# Side-chain swaps in a nanobody against a DUF302 protein

Target, a DUF302 domain-containing protein from Caldilineaceae: MDVASFIEETLLGLAGIPQIVDSMVNVEGPVADGFGFVDDALYLRFYFNERTGTTAFALIQSDERVWGIDCDNRRGWHLHPVDAAQRHEPSDPKTIGEIMGLIAAALEAIVSSAS

Starting binder, a 126-residue nanobody: QVQLVESGGGSVQAGGSLRLSCAASGNTLRNYIMGWFRQAPGKEREGVAALIPKFGRAYYADSVKGRFTVSLDNAKNTVYLQMNSLKPEDTALYYCAAKRLNDPGGDSLLSGYDYWGQGTQVTVSA

Co-folded model of the target and the binder:
């Protein structure tokens, strides 16, 4: 997967998530990173490096990661679930579309518990 | 590499205002996330606010929301922290910090900073 494909799939997925009201992408060489904003306290942070395959998505609420999924060369794919975001759970490889589904589910859980 | 210099600290009474400046050199701020941090004596350094210059987006710690505002002057390569309705608990050494925009995801906007200024003192008397 290259940076262009990552951006296209990610932005398409974010557009399908109603809680995400704005998104921003930066590209510098082999790296794409950006944000998907929910409100002034909750946002998605994402990162992709096409040279290494490093991929990360994290939901940040009030300066703390409350959910995440990432892949790096040392640990492979792993998940930080909503109810235990500090825990590193091994995960199968995910497509960007599958990750967007996980983000949508995590946002539903976070928003419901805040009411 | 970027070098950061804070200024604008001083003493005010509670309810007063100050504006801090962070002048950057060595690189444009567009490639960075900028943060303001503070450290009171005997306490850990804490994040106060962040600015993403490329997108014009600001983020604030709960303790300062509605009272503090970050802004950017691109022509001067300078970030500002406007502090209004100051309280004695805002007394601290204030630091400007920067990190590259393209760092790996998962980090908050108020942590993981690599470049730091020397600090400027803010003292708020009752």
């Amino acid at each position: 997967m290259d940076v262009a494909s990552f951006i296209e799939e990610t932005l398409l997925g974010l557009a399908g998530i109603p809680q995400i009201v704005d998104s921003m992408v930066n590209v510098e060489g082999p790296v794409a990173d950006g944000f998907g904003f929910v409100d002034d306290a909750l946002y998605l942070r994402f990162y992709f490096n096409e040279r290494t395959g490093t991929t990360a998505f994290a939901l940040i609420q009030s300066d703390e990661r409350v959910w995440g999924i990432d892949c790096d060369n040392r640990r492979g794919w792993h998940l930080h679930p909503v109810d235990a975001a500090q825990r590193h759970e091994p995960s199968d490889p995910k497509t960007i579309g599958e990750i967007m589904g996980l983000i949508a589910a995590a946002l539903e859980a976070i928003v419901s518990s805040a009411s | 590499q970027v070098q950061l210099v804070e200024s604008g600290g001083g003493s005010v009474q509670a309810g007063g205002s100050l504006r801090l400046s962070c002048a950057a050199s060595g690189n444009t701020l567009r490639n960075y996330i900028m943060g303001w941090f503070r450290q009171a004596p005997g306490k850990e350094r804490e994040g106060v606010a962040a600015l993403i210059p490329k997108f014009g987006r600001a983020y604030y710690a709960d303790s300062v929301k509605g009272r503090f505002t970050v802004s950017l002057d691109n022509a001067k390569n300078t970030v500002y922290l406007q502090m209004n309705s100051l309280k004695p608990e805002d007394t601290a050494l204030y630091y400007c910090a920067a990190k590259r925009l393209n760092d790996p995801g998962g980090d908050s906007l108020l942590s993981g900073y690599d470049y730091w200024g020397q600090g400027t003192q803010v003292t708020v008397s009752a």

The site lay mostly on the target's β-strands. It combined a nonpolar and aromatic surface (M24, V25, F35, F37, Y43, Y47) with acidic residues (D22, E28 and the loop residue D63), the polar N26 and the basic R45. The starting binder met it with CDR2 and CDR3.

All complexes described here were modelled, and the binding outcomes were predicted from them rather than measured. Each trial was made from, and compared with, the best design up to that point, called the parent. Numbering is sequential along each chain and follows no antibody scheme. Below, residues belong to the binder unless marked as the target's.

## 1. I52V

In the I52V variant, predicted recognition of the target was poorer than in the parent. I52 in CDR2 had rested against target F35. Valine is a carbon shorter and may have fallen short of the ring, though the variant could not be placed reliably enough to tell. I52 stayed.

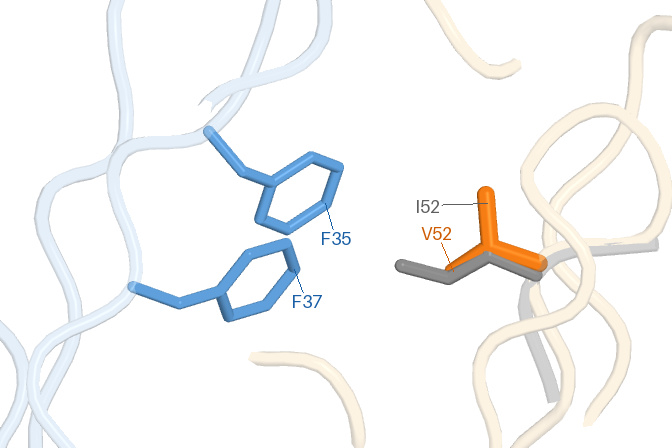
I52V beside target F35 and F37, with the old side chain in gray, the new one in orange and target residues in blue. Here and below, any dashes link polar atoms that lie close in one sampled model; the text counts only contacts that most of the models share.

## 2. L110I

What L110I produced was much weaker predicted binding. L110 in CDR3 had lain against target D63 and hydrogen-bonded to it through the binder's backbone. Isoleucine is the same size but branches closer to the main chain, which may have crowded the loop. No dependable complex emerged, and the swap was dropped.

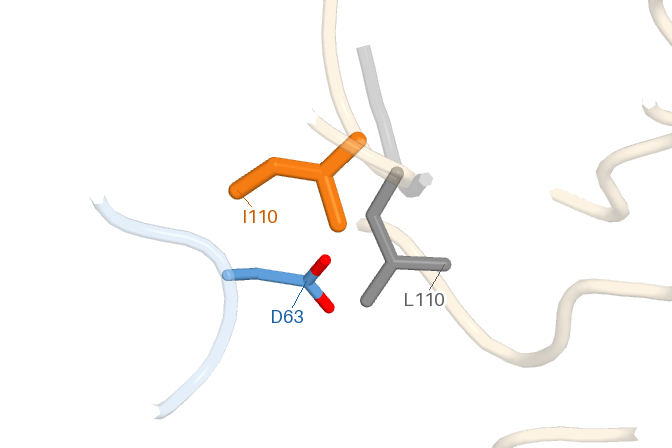
L110I beside target D63.

## 3. I33R

Against the target, I33R made for a far worse binder in the prediction. I33 in CDR1 had only grazed target F35 and R45, and the variant had no well-defined binding position. A long, positive side chain plausibly lacked room there or was repelled by target R45. I33 was retained.

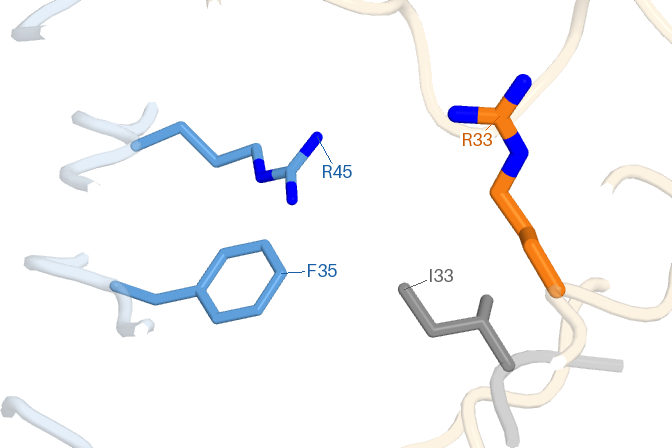
I33R with target F35 and R45.

## 4. F55K

F55K seemed to leave computed affinity roughly intact. F55 in CDR2 had contacted target M24, V25 and F35. Lysine lay along target M24 and F37 and formed a salt bridge with target D22. Nearby, I33 settled against target F35 and I52 against target M24 and F37, while Y59 lost its hydrogen bond to the backbone of target D63. The gains apparently offset the losses, and the parent was kept.

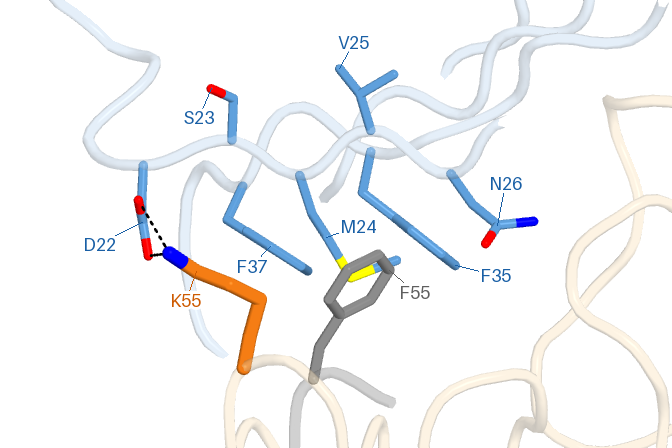
F55K among target D22, M24, V25, F35 and F37.

## 5. R100N

Were R100N adopted, the target would be expected to be held more weakly. R100 in CDR3 had formed a salt bridge with target E28, whereas asparagine made no lasting contact. Being shorter and neutral, it presumably lacked both the reach and the charge for this acidic spot. R100 stayed.

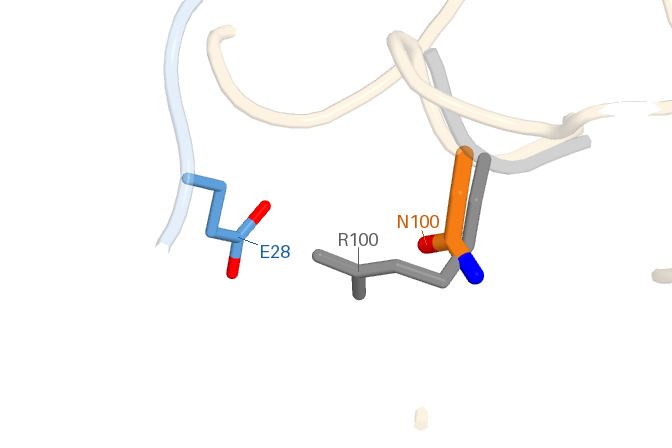
R100N near target E28.

## 6. L101V

With L101V in place, modelled binding was far weaker than for the parent. L101 in CDR3 had leaned on target N26, with its backbone hydrogen-bonded to target R45. The shorter, β-branched valine may have disturbed the loop's shape, but there was no trustworthy complex in which to check this. The swap was discarded.

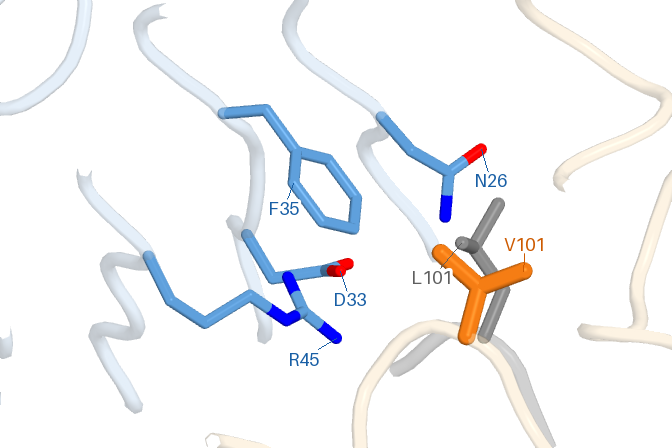
L101V with target N26, D33, F35 and R45.

## 7. L109R

In the L109R variant, predicted recognition was far poorer than in the parent. L109 in CDR3 had nestled against target F35 and Y43, with a hydrogen bond from its backbone to the latter. The variant could not be positioned with confidence. Burying a charged group on this aromatic surface was probably costly, and leucine was kept.

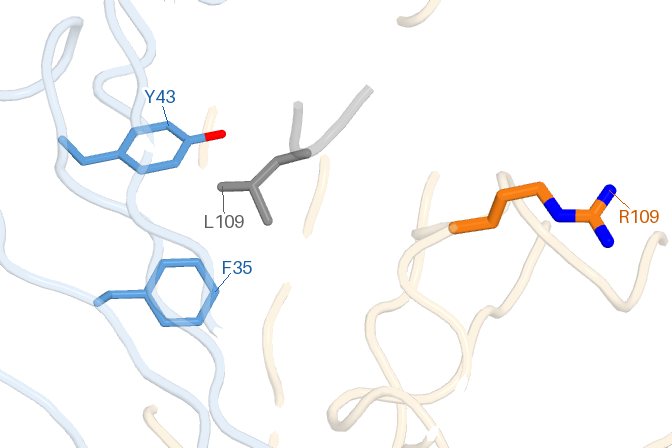
L109R, with the variant overlaid on the parent's pose, beside target F35 and Y43.

## 8. Y59R

What Y59R produced was tighter predicted binding. Y59 in CDR2 had rested on target Y43 and hydrogen-bonded to the backbone of target D63. Arginine instead lay against target A41 and formed a salt bridge with target D63, suggesting that a long, positive side chain suited these acidic loops.

CDR3 adjusted as well. D107 gained contact with target I60, S108 moved its hydrogen bond from the side chain of target D63 to that residue's backbone, and L110 lost its backbone bond to the same aspartate. This variant became the parent.

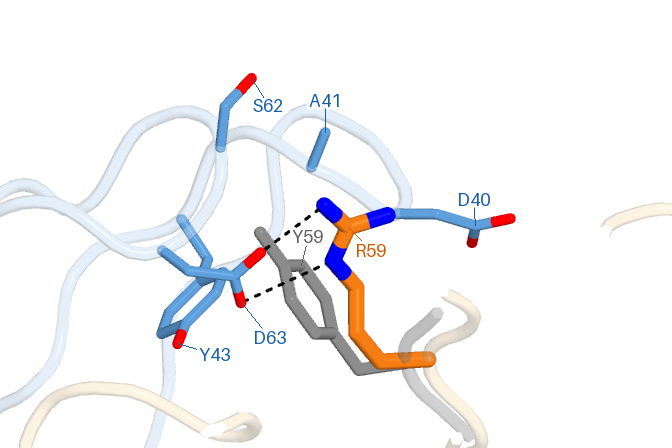
Y59R among target D40, A41, Y43, S62 and D63.

## 9. P53V and F55Y

Against the target, P53V with F55Y made for an essentially unchanged binder in the prediction. Neither proline nor valine at CDR2 position 53 touched the target consistently. F55 had lain on target M24 and V25. Tyrosine kept the methionine contact and hydrogen-bonded to the backbone of target V25 and N26, while L101 gained contact with target F35. The new bonds may only have repaid the cost of removing water from the polar groups. Neither swap was carried forward.

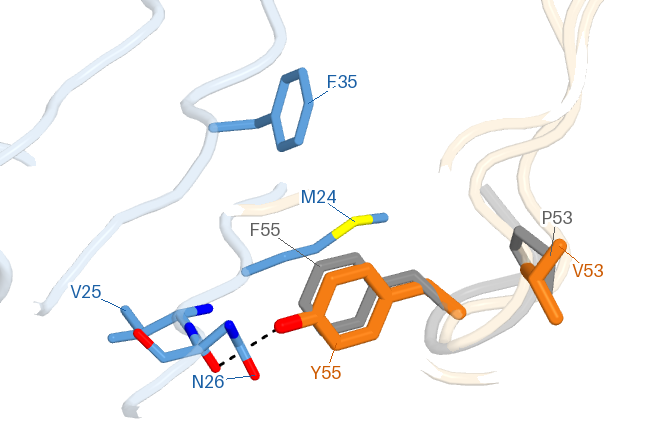
P53V and F55Y with target M24, V25, N26 and F35.

## 10. S108T

S108T seemed to diminish computed affinity. Threonine at this CDR3 position still touched target D63 but lacked serine's hydrogen bond to its backbone. S111 and the backbones of L109 and L110 gained hydrogen bonds to that aspartate, while R59 lost its salt bridge to it. The added methyl group probably rearranged the local network, with the new bonds worth less than those lost. S108 stayed.

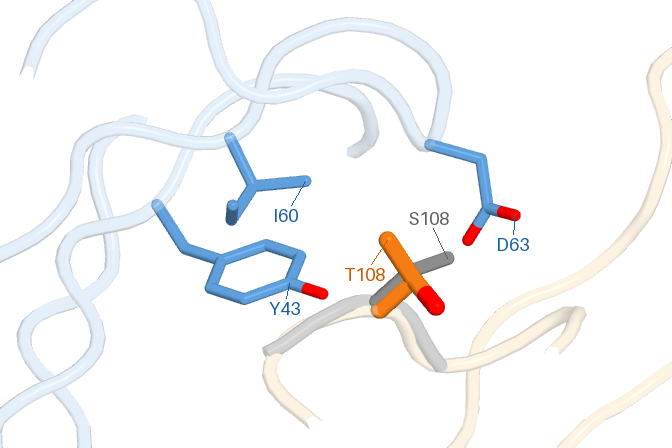
S108T near target Y43, I60 and D63.

## 11. F55V and R57I

Were F55V and R57I adopted, the target would be expected to be held far more weakly. In CDR2, F55 had covered target M24 and V25, while R57 had formed salt bridges with target D22 and D40 and lain across target M24 and F37. The variant gave no reliable complex. Lost reach and lost charge were both plausible causes, but the swaps were not tested separately. Both were dropped.

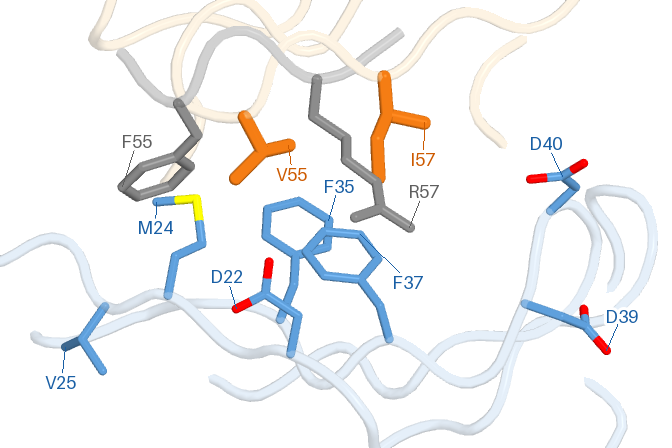
F55V and R57I among target D22, M24, V25, F37 and D40.

## 12. L101W and N102I

With L101W and N102I in place, modelled binding was much weaker than for the parent. L101 had engaged target N26 and R45, and its CDR3 neighbour N102 had hydrogen-bonded to target E28. Tryptophan may have been too bulky, and isoleucine's side chain cannot hydrogen-bond. With the swaps made together and no settled complex, neither could be singled out. The parent was kept.

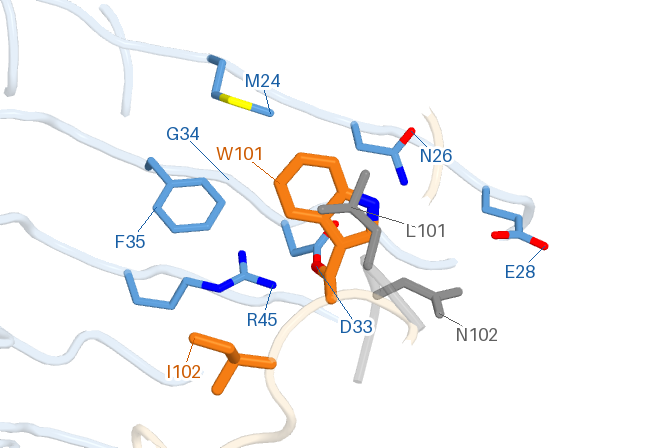
L101W and N102I with target N26, E28, D33, F35 and R45.

## 13. D107P

In the D107P variant, predicted recognition was poorer than in the parent. D107 in CDR3 had lain against target R45 and I60, with its backbone hydrogen-bonded to target Y43. Proline preserved all of this and also reached target A58, while N102 gained contact with target E28. These contacts did not explain the decline. The parent was unchanged.

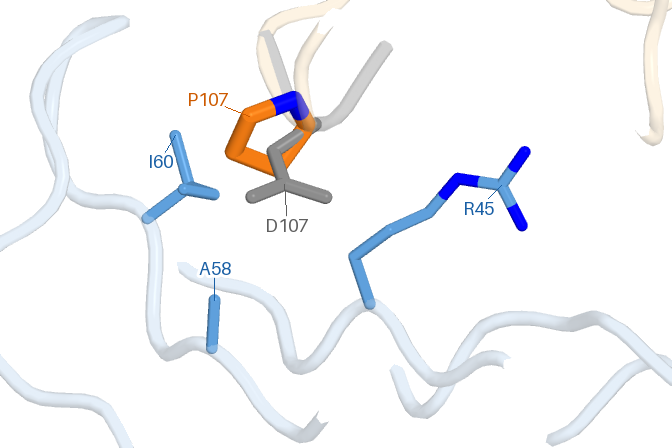
D107P beside target R45, A58 and I60.

## 14. D103Q and G106S

What D103Q and G106S together produced was tighter predicted binding. Neither CDR3 position did much directly. D103 had brushed target R45 and Y47, and glutamine brushed only the tyrosine. G106 had grazed target R45, and serine made no persistent contact.

The larger changes lay next door. N102 gained a hydrogen bond to target N26 and close contact with target E28 and V31, while L101 let go of target N26 and R45. Removing a charge and replacing a flexible glycine may have reshaped the loop to seat N102 better, though neither swap could be credited alone. Both entered the new parent.

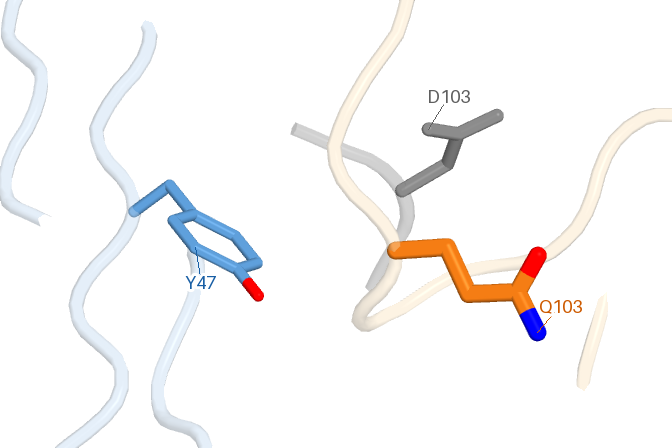
D103Q near target Y47.

## 15. D107P

Against the target, D107P, now alongside Q103 and S106, made for a better binder in the prediction. Proline again kept aspartate's contacts with target R45 and I60 and added target A58. This time its backbone hydrogen bond moved from target Y43 to target R45, and N102 drew against target N26 and bonded to its backbone. The gain came even though K99 approached the like-charged target R45 and R57 left target M24.

Proline restricts the backbone, so it may have suited the loop containing Q103 and S106 while straining the loop of trial 13. This variant became the parent.

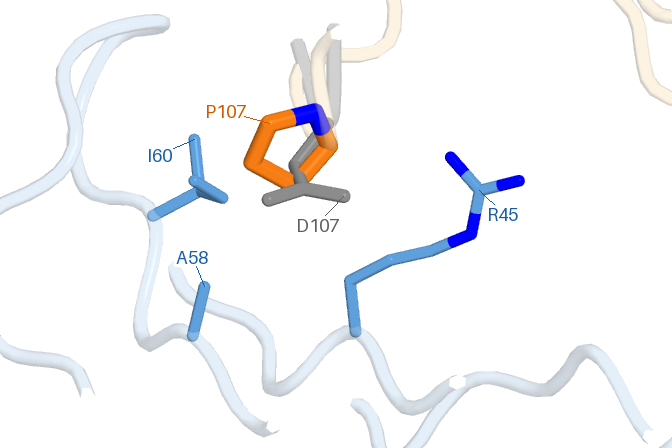
D107P with target R45, A58 and I60.

## 16. N102S

N102S seemed to diminish computed affinity. N102 had fitted against target N26, E28, V31 and D33, with hydrogen bonds to all but the glutamate. Serine hydrogen-bonded to target N26, E28 and D33, but lost the bonds to the target's backbone and stayed closely packed only with target E28.

L101 regained target N26 and R45, R57 regained target M24, and K99 no longer sat close to target R45, but P107 lost its backbone bond to that arginine. Serine was probably too short to span the polar patch as asparagine had. N102 stayed.

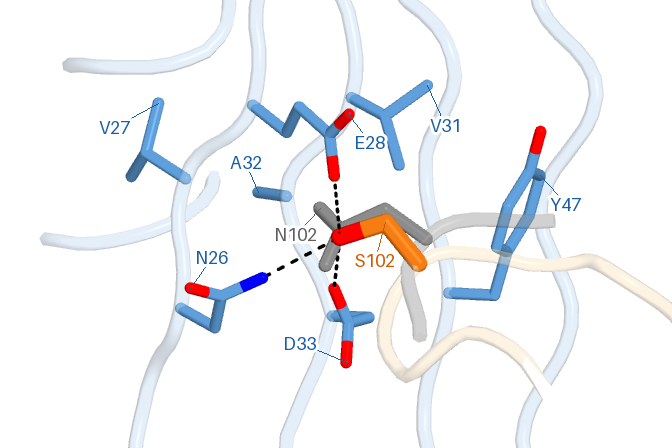
N102S among target N26, E28, V31, D33 and Y47.

## 17. F55Y

Were F55Y adopted, the target would be expected to be held more weakly. F55 had rested on target M24, V25 and N26. Tyrosine stayed on the methionine but exchanged the other contacts for hydrogen bonds to those residues' backbone, and N102 lost its packing against target D33. The same swap had been about neutral in trial 9, with P53V and an earlier CDR3. Here the hydroxyl may have disturbed the network around N102, and F55 was retained.

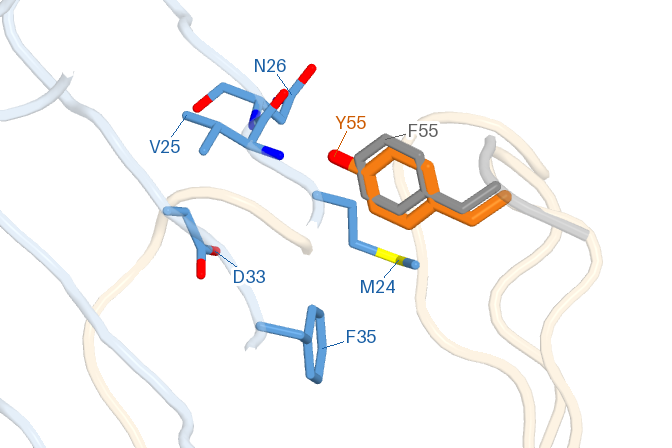
F55Y with target M24, V25, N26, D33 and F35.

## Final design

The best design came from trial 15. It carried Y59R, D103Q, G106S and D107P and was predicted to bind far better than the starting nanobody. Its confidently modelled interface also included a salt bridge from framework K65 to target D40.

Final sequence: QVQLVESGGGSVQAGGSLRLSCAASGNTLRNYIMGWFRQAPGKEREGVAALIPKFGRARYADSVKGRFTVSLDNAKNTVYLQMNSLKPEDTALYYCAAKRLNQPGSPSLLSGYDYWGQGTQVTVSA

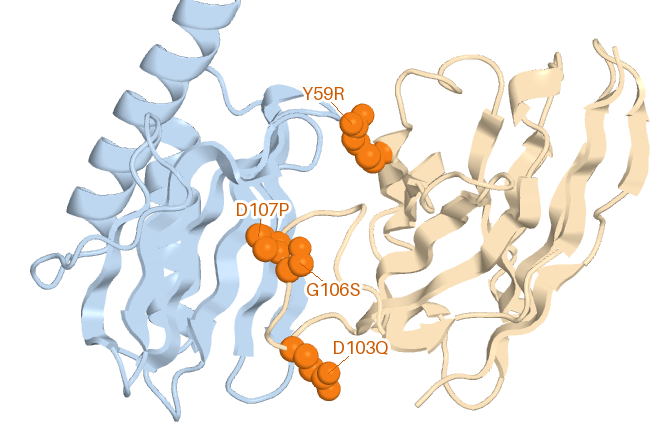
The whole final complex, with the target in pale blue, the binder in pale orange and side chains that differ from the start as orange spheres.

## What this target wants from a binder

The predictions favored nonpolar side chains on the strands, with I52 on target F35, L109 on target F35, F37 and Y43, and F55 on target M24, V25 and N26. Position 55 had some latitude, since lysine did about as well in the starting design. For the acidic residues they favored arginine, with R57 at target D22, R59 at target D63 and R100 at target E28.

In CDR3, they favored asparagine at 102 for the polar patch around target N26, and serine at 108 for the backbone of target D63. Proline at 107, over target R45, A58 and I60, helped only once Q103 and S106 were present, so a rejected swap can deserve another trial after its neighbours change.

The predictions disfavored arginine at 33 or 109, shorter side chains at 52, 100 or 102, and β-branched replacements at 101, 108 or 110. They also went strongly against the pairs F55V with R57I and L101W with N102I. New hydrogen bonds, as with tyrosine at 55 or threonine at 108, brought no predicted gain where they displaced useful existing contacts.